# A minibinder on the loops of Cu-Zn superoxide dismutase

The starting design is a 71-residue minibinder that lays two helices across surface loops of its target, a Cu-Zn superoxide dismutase from Alphaproteobacteria.

Target sequence: MRHLTRILLGTLLVLPLPAAAQEARTTFVNGEGTETGTATLTETPSGVLIKLDLGALPPNQWLGFHIHETGSCDPHGGHESAGDHFNPEGVEHGYLSETGPHAGDMPNIRTDAEGMARVEVHNPLVTLNEGGNSIRGRALMVHAQADDYRSQPSGNAGDRLACAVIE

Starting design: SAENRLKYLIYKTLNRFYARINLFYKRLLRNGLSGDPAKDKKIQAEARAKARKYYKLAMKYQKKLKKEAKQ

In silico complex, binder last:
């Protein structure tokens, strides 16, 4: 009995599943299915920290950046398979809206002259793994235009340029 | 169409109504200001479900209006 209990406890301690589950890495694909960048998502006590390393984007622009409900990227369908912004609270889009933002709403990202973006974003409205606001298995999306933080339902952010499933 | 515009306005109004109730009770519960947390959690959950329902309906009719404008 003591040996079986210790083996079971040691097995749980040898599997660092909680540490592996606190991070997700994913790859963006564009509208042609070409890999164009990466994200690392880290669970924190206060939300999710997202580190982006993106390329092949329109240069010198502010671009909308959101979490979409469905973790499916379909380059040939303009990534429409990702569905709408992740909105578990049923509220309006945008930081400037009365009931907003969506849990999936985040600040615009800025591209440089080479069409690259290296950005860190903290989202305090979501978790990575557990609860009704969890985002593993959902999608990250970069849009063709800046989010105006108010227009419904998506801030007039335009087409979906790059999509990544949060695995 | 006038019908699609009316449906959009109705569902957007219902969405805003229930979203306000959802957020009010969520904040009330989070800040420890509820006199009956079990009852207020139930009200909040029902309002959240309705807010989600009418949000999806409002989006459905907004998409229809956008398609009509392209034709």
């Amino acid at each position: 009995m003591r040996h079986l209990t210790r083996i079971l406890l040691g097995t749980l301690l040898v599997l660092p599943l909680p540490a592996a589950a606190q991070e997700a890495r994913t790859t963006f694909v564009n509208g042609e299915g070409t890999e164009t960048g990466t994200a690392t998502l880290t669970e924190t006590p206060s939300g999710v920290l997202i580190k982006l390393d993106l390329g092949a984007l329109p240069p010198n622009q502010w671009l909308g950046f959101h979490i979409h409900e469905t973790g499916s990227c379909d380059p040939h369908g303009g990534h429409e398979s990702a569905g709408d912004h992740f909105n578990p609270e049923g509220v309006e889009h945008g930081y400037l809206s009365e009931t907003g933002p969506h849990a999936g709403d985040m600040p615009n990202i800025r591209t440089d002259a080479e069409g690259m973006a290296r950005v860190e974003v903290h989202n305090p409205l979501v978790t990575l793994n557990e609860g009704g606001n969890s985002i593993r298995g959902r999608a990250l999306m970069v849009h063709a235009q800046a989010d105006d933080y108010r227009s419904q339902p998506s801030g007039n952010a335009g087409d979906r340029l790059a999509c990544a499933v949060i695995e | 169409s006038a019908e699609n515009r009316l449906k959009y306005l109705i569902y957007k109004t219902l969405n805003r109504f229930y979203a306000r109730i959802n957020l009010f009770y969520k904040r009330l519960l989070r800040n420890g200001l509820s006199g009956d947390p079990a009852k207020d959690k139930k009200i909040q959950a029902e309002a959240r479900a309705k807010a989600r329902k009418y949000y999806k309906l409002a989006m459905k009719y907004q998409k229809k209006l956008k398609k009509e404008a392209k034709q």

Helix 1 runs along target Glu89, Gly90, Val91, Glu92, Glu98 and Thr99. Helix 2 meets the same stretch around target Pro88 and continues toward Asp84, Gln152 and Pro153. Every structure here, and every gain, loss or tie, is a computational estimate rather than a measurement.

Each variant is made from and compared with the reference, the best design so far. Substitutions are always in the binder, and residues numbered 69 or higher belong to the target.

## The contacts near Pro153, Gly90 and Glu98

Problem 1. Binder Gln62 hydrogen-bonds to the backbone of target Gln152. What happens with tryptophan in its place?

Solution. Predicted affinity increases, and this variant becomes the reference. Trp62 gives up the hydrogen bond and packs against target Pro153, probably because a broad aromatic face suits the proline ring. Target Val91 also gains contact with binder Ala19 and loses it with Tyr55.

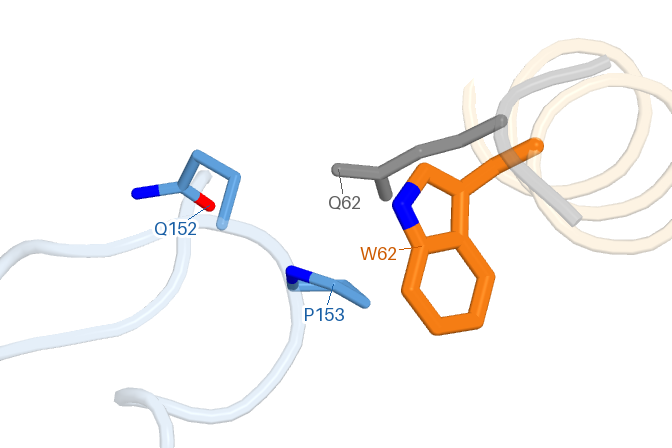
Tryptophan in place of Gln62 near target Gln152 and Pro153, with the old side chain gray, the new one orange and target residues blue. Dashes in these pictures mark polar contacts in a single prediction; the text goes by what most predictions agree on, which may be fewer bonds.

Problem 2. Binder Asn15 bonds to the backbone of target Gly90, Leu23 rests on Val91 and Thr99, and Arg52 touches Pro88 and bonds to its backbone. How do glutamine, methionine and tyrosine, respectively, fare in their places?

Solution. The set is predicted to strengthen binding and is carried forward into the reference. Gln15 bonds to the backbones of both Gly90 and Val91, while Met23 touches only Val91. Tyr52 lies against Asn87 and Pro88 and hydrogen-bonds to Glu69, though binder Tyr55 loses its bond to target His102. Glutamine's longer reach and the new ring may both help, but the credit cannot be divided.

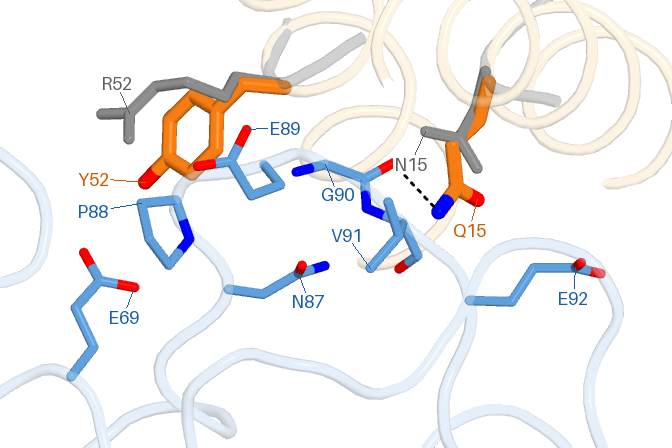
Tyrosine in place of Arg52 and glutamine in place of Asn15, with target Glu69 and Asn87 through Glu92.

Problem 3. Binder Arg20 lies against target Glu98 and forms a salt bridge with it. What does lysine do in its place?

Solution. The substitution is predicted to be harmless, and the reference keeps arginine. Lys20 makes the same contacts, suggesting that either long, positive side chain serves.

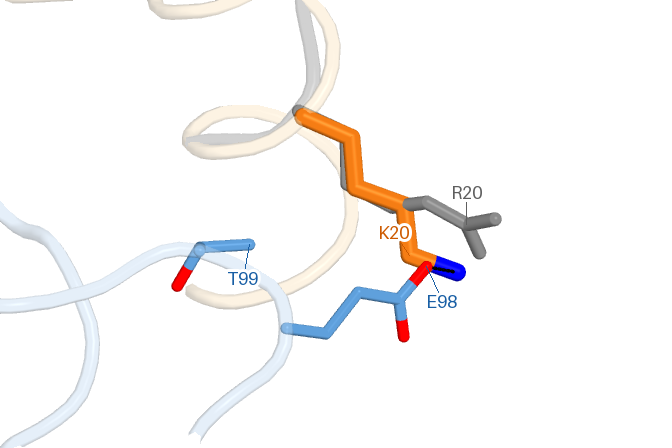
Lysine in place of Arg20, beside target Glu98 and Thr99.

Problem 4. Binder Trp62 rests on target Pro153. What follows from tyrosine in its place?

Solution. Predicted affinity is about the same, so tryptophan stays. Tyr62 still covers the proline, although binder Met59 loses contact with target Asp84. Either aromatic ring appears adequate.

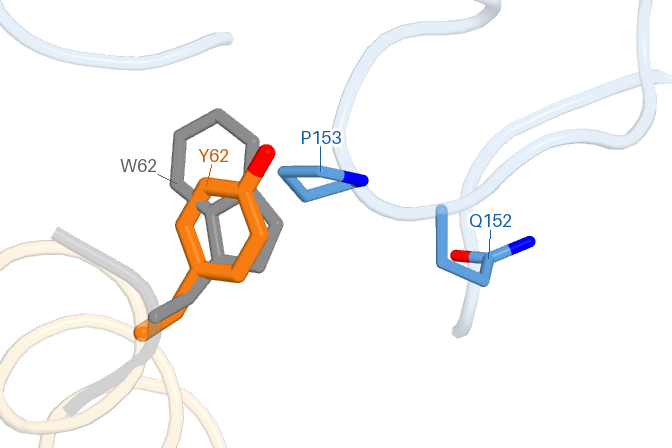
Tyrosine in place of Trp62, near target Gln152 and Pro153.

## Helix 1 and the loop it faces

Problem 5. Binder Gln15 bonds to the target backbone at Gly90 and Val91, Ala19 touches Val91 and Thr99, and Arg20 pairs with Glu98. What about tryptophan in place of Gln15, asparagine in place of Ala19 and threonine in place of Arg20?

Solution. Predicted affinity decreases sharply, and no reliable binding arrangement emerges. Crowding at positions 15 and 19 and the missing charge at 20 are all possible causes.

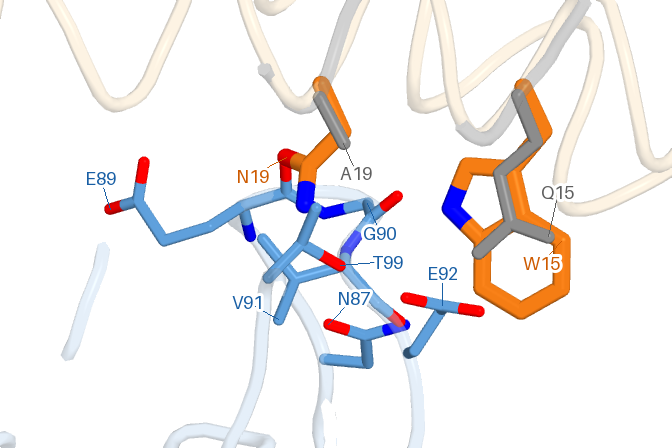
Tryptophan in place of Gln15 and asparagine in place of Ala19, overlaid on the reference pose near target Gly90, Val91 and Thr99.

Problem 6. Binder Tyr52 contacts target Glu69, Asn87 and Pro88, while Gln15 holds the loop backbone and Arg20 pairs with Glu98. What is the effect of tyrosine in place of Gln15, leucine in place of Arg20 and lysine in place of Tyr52?

Solution. The combination is predicted to be very harmful, leaving the binder's placement uncertain. Removing an amide, a charge and a ring together may take away too much support.

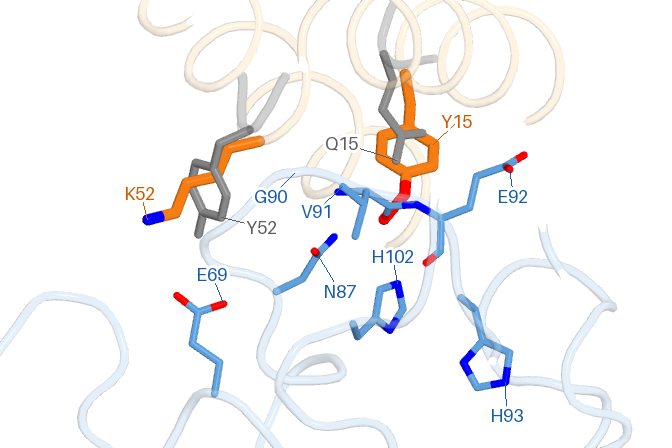
Tyrosine in place of Gln15 and lysine in place of Tyr52, near target Glu69, Asn87, Gly90 and Val91.

Problem 7. Binder Arg16 pairs with target Glu92 and Glu98, Arg48 contacts Pro88, Glu89 and Asn133, and Gln15 bonds to the loop backbone. How does the design respond to glutamate in place of Gln15, leucine in place of Arg16 and glutamine in place of Arg48?

Solution. Binding is predicted to weaken greatly, with no dependable model of the complex. Each substitution makes the binder less positive, which plausibly suits this acidic surface poorly.

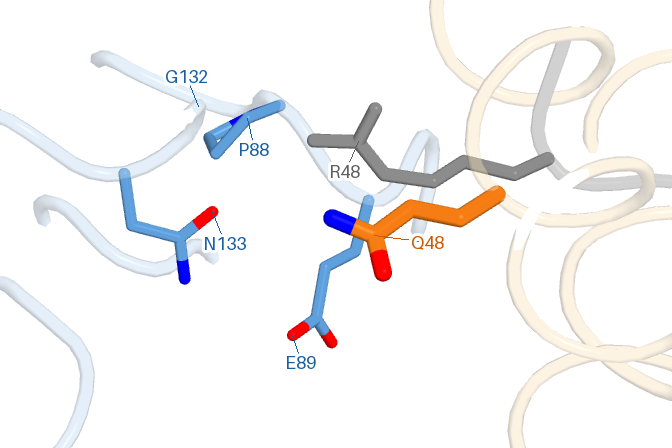
Glutamine in place of Arg48, with target Pro88, Glu89, Gly132 and Asn133.

Problem 8. Binder Arg20 forms a salt bridge with target Glu98. What changes with aspartate in its place?

Solution. Predicted affinity decreases. Asp20 only grazes target Thr99, and nearby binder contacts shift: Arg16 moves its packing from Glu92 to Glu98, and Lys12 pairs with Glu92. Since lysine is tolerated here, the likely problem is a short, negative side chain facing a glutamate.

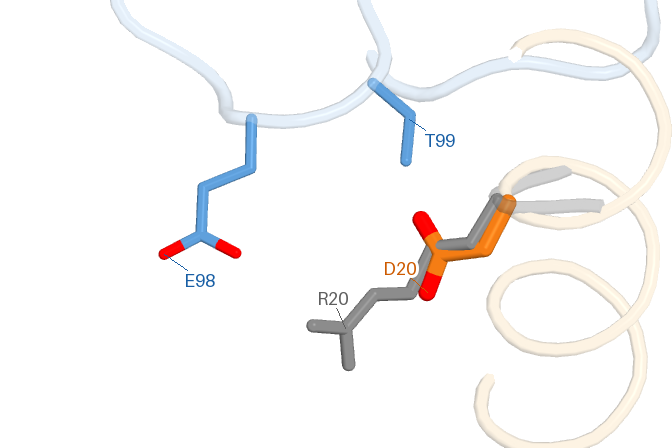
Aspartate in place of Arg20, beside target Glu98 and Thr99.

Problem 9. Binder Lys12 touches target Gln152, Arg16 bridges Glu92 and Glu98, and Asn22 hydrogen-bonds to Glu89. What results from arginine in place of Lys12, glutamine in place of Arg16 and aspartate in place of Asn22?

Solution. These substitutions are predicted to be very harmful, and the binder finds no convincing position. Gln16 cannot form salt bridges and Asp22 may repel Glu89, though neither is tested alone.

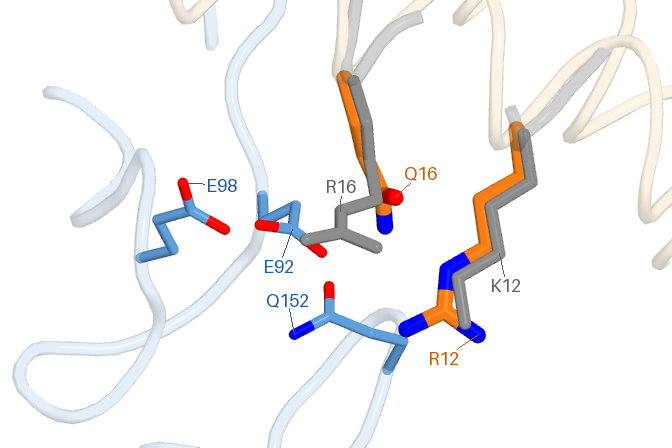
Glutamine in place of Arg16 and arginine in place of Lys12, overlaid on the reference pose near target Glu92, Glu98 and Gln152.

## Around Glu89, Gly90 and Val91

Problem 10. Binder Gln44 just brushes target Glu89. What does histidine do in its place?

Solution. The predicted effect is neutral, and the reference is unchanged. His44 makes no lasting contact, and binder Arg48 loses its packing on Pro88 and its bond to Asn133. Position 44 seems peripheral.

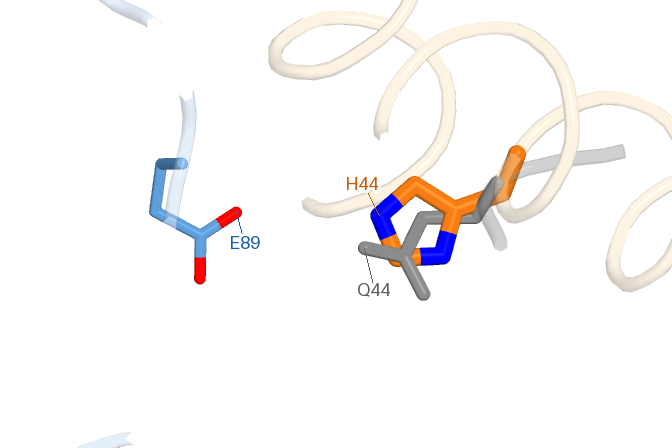
Histidine in place of Gln44, near target Glu89.

Problem 11. Binder Gln15 bonds to target Gly90 and Val91, Met23 touches Val91, and Trp62 covers Pro153. What happens with the starting residues, asparagine, leucine and glutamine, in their respective places?

Solution. Predicted affinity falls steeply. Asn15 bonds only to Gly90, Leu23 regains Thr99, and Gln62 touches Pro153 without a ring to lay on it. Tyr52 is still present, so it apparently cannot sustain the earlier gains alone.

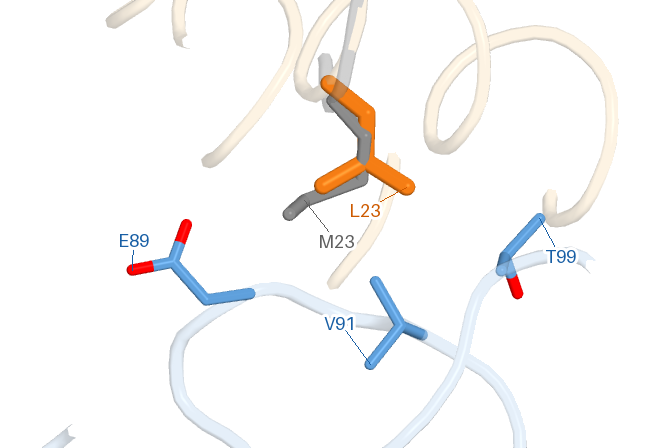
Leucine in place of Met23, with target Glu89, Val91 and Thr99.

Problem 12. Binder Gln44 skims target Glu89, Tyr55 lies on Asn87 and Gly90, and Lys56 pairs with Glu69. How do glutamate in place of Gln44, histidine in place of Tyr55 and glutamate in place of Lys56 fare?

Solution. The variant is predicted to bind far more weakly, and its pose is unreliable. Both new glutamates would face target glutamates, so repulsion is plausible, and the smaller ring at 55 may also contribute.

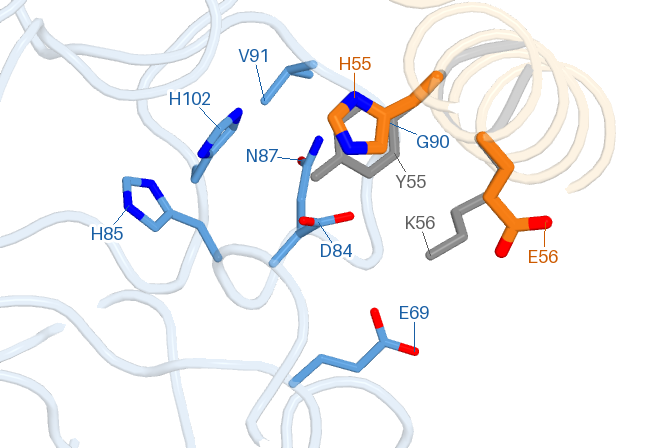
Histidine in place of Tyr55 and glutamate in place of Lys56, overlaid on the reference pose near target Glu69, Asn87 and Gly90.

Problem 13. Binder Lys26 forms a salt bridge with target Glu89. What is the effect of glutamine in its place?

Solution. This single substitution is predicted to be very harmful. Gln26 hardly reaches Glu89 and no other contact changes, which points to the charge pair as an important anchor.

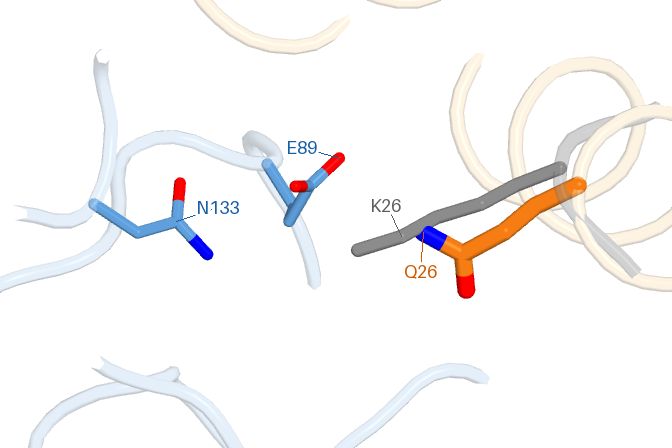
Glutamine in place of Lys26, near target Glu89 and Asn133.

Problem 14. Binder Gln15 hydrogen-bonds to the backbone of target Gly90 and Val91. What follows from arginine in its place?

Solution. Arginine is predicted to weaken binding. It lies across Gly90, Val91 and Glu92 without the backbone bonds, and binder Arg16 stops packing on Glu92. Well-placed hydrogen bonds seem to matter more here than added positive charge.

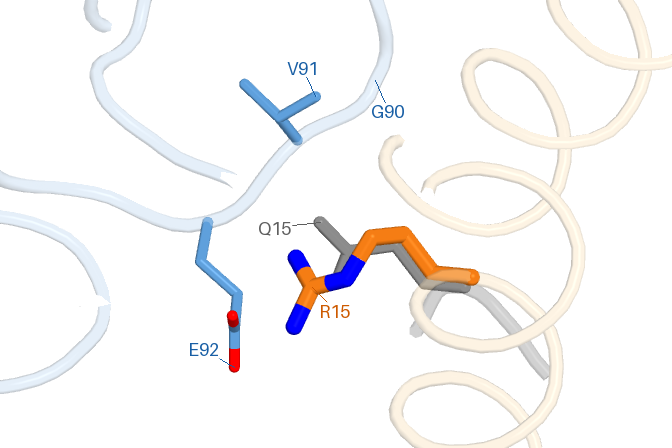
Arginine in place of Gln15, with target Gly90, Val91 and Glu92.

## The face of helix 2

Problem 15. Binder Arg48 pairs with target Glu89, packs on it and Pro88, and bonds to Asn133 and the Pro88 backbone. What does lysine do in its place?

Solution. Predicted affinity holds roughly steady, and arginine is retained. Lys48 keeps only the packing and salt bridge with Glu89, suggesting that these are the main contribution. Binder Tyr55 trades contact with Gly90 for a bond to the backbone of target His85.

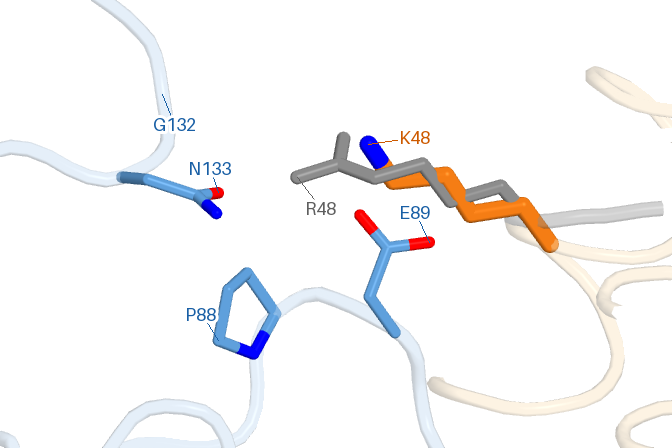
Lysine in place of Arg48, with target Pro88, Glu89, Gly132 and Asn133.

Problem 16. Binder Arg20 and Arg48 pair with target Glu98 and Glu89, and Tyr52 contacts Glu69, Asn87 and Pro88. What about histidine in place of Arg20, alanine in place of Arg48 and lysine in place of Tyr52?

Solution. A large decrease in affinity is predicted. His20 hydrogen-bonds to Glu98 and touches Thr99, Ala48 makes no stable contact, and Lys52 retains only Pro88. Binder Asn22 and Met23 also lose contacts. The vanished salt bridges and ring may share the blame.

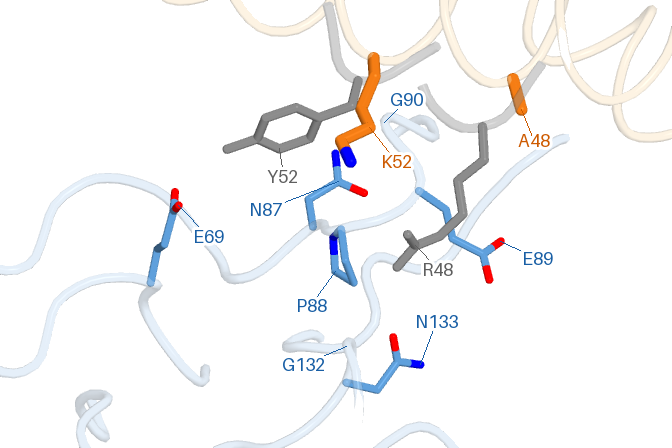
Lysine in place of Tyr52 and alanine in place of Arg48, near target Glu69, Asn87, Pro88 and Glu89.

Problem 17. Binder Met59 packs against target Asp84 and Pro153. What happens with lysine in its place?

Solution. The substitution is predicted to weaken binding greatly. Lys59 gains a salt bridge with Asp84 but loses Pro153. Nonpolar packing is probably worth more here than another charge pair, especially as binder Lys63 already pairs with Asp84.

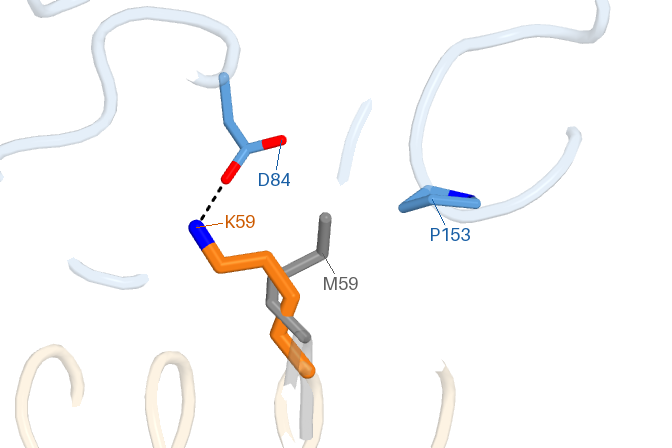
Lysine in place of Met59, with target Asp84 and Pro153.

Problem 18. Binder Lys12 touches target Gln152, Ala19 meets Val91 and Thr99, and Tyr52 contacts Glu69, Asn87 and Pro88. What results from tyrosine in place of Lys12, leucine in place of Ala19 and asparagine in place of Tyr52?

Solution. Predicted affinity decreases markedly. Tyr12 grazes Glu92, Leu19 keeps alanine's partners, and Asn52 bonds only to the Asn87 backbone. Despite new contacts elsewhere, binder Gln15 loses its bond to Val91 and Arg16 lets go of Glu92. The bulkier leucine may displace helix 1, but the missing ring at 52 could matter too.

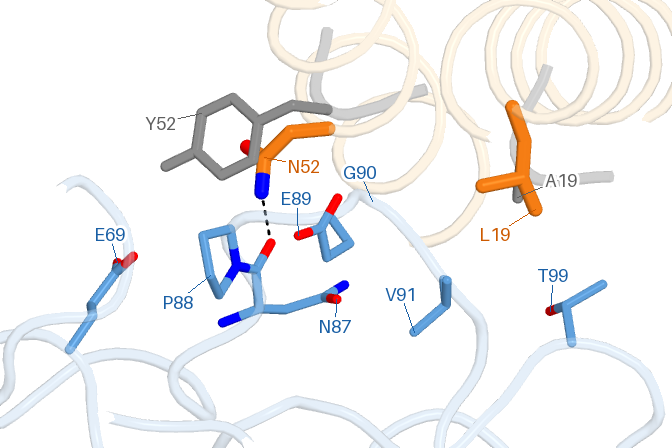
Leucine in place of Ala19 and asparagine in place of Tyr52, near target Asn87, Pro88, Val91 and Thr99.

Problem 19. Binder Tyr52 lies on target Asn87 and Pro88 and hydrogen-bonds to Glu69. How does phenylalanine fare in its place?

Solution. It is predicted to be harmless, and the reference keeps tyrosine. Phe52 preserves the packing without the hydrogen bond, so the ring appears to matter more than its hydroxyl.

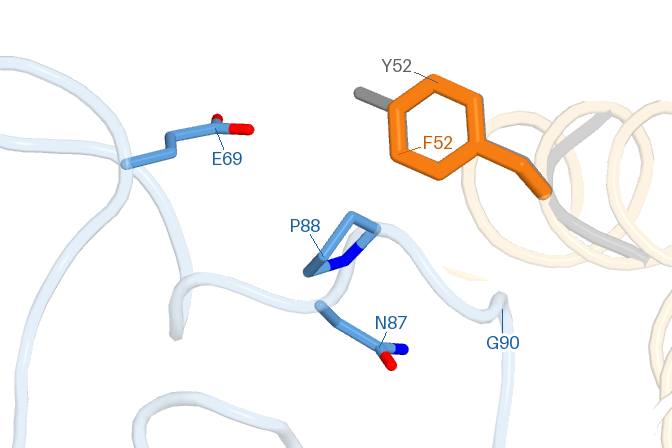
Phenylalanine in place of Tyr52, with target Glu69, Asn87, Pro88 and Gly90.

## What this target wants

The best design is the variant from Problem 2, carrying Gln15, Met23, Tyr52 and Trp62. It is predicted to bind far better than the start, with a confidently modelled interface.

Final design: SAENRLKYLIYKTLQRFYARINMFYKRLLRNGLSGDPAKDKKIQAEARAKAYKYYKLAMKYWKKLKKEAKQ

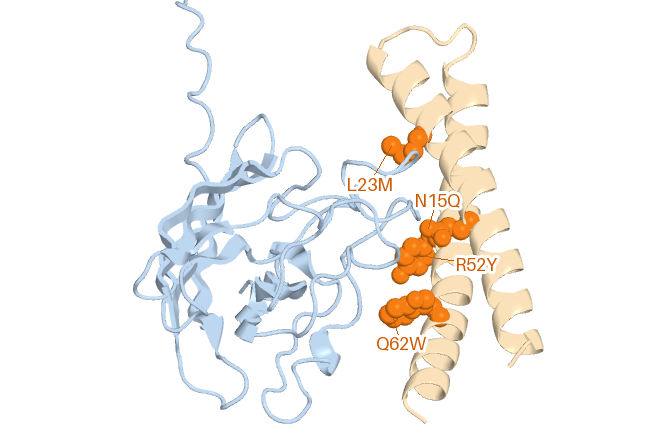
The final complex, with the target pale blue, the binder pale orange and side chains that differ from the start as orange spheres.

The predictions favor positive side chains facing the target's glutamates: lysine at binder position 26 and arginine or lysine at 48 for Glu89, and either at 20 for Glu98. Arg16 and Lys56 fit this pattern, though they are changed only in combinations.

They also favor packing on the target's prolines, with tryptophan or tyrosine at 62 and methionine at 59 for Pro153, and tyrosine or phenylalanine at 52 for Asn87 and Pro88. Glutamine at 15 suits the backbone of Gly90 and Val91. Ala19, Met23 and Tyr55 complete the packing on this loop, with less direct evidence for each.

The predictions argue against acidic residues opposite the glutamates, against neutralizing Lys26, and against adding positive charge where it replaces backbone hydrogen bonds at 15 or proline packing at 59.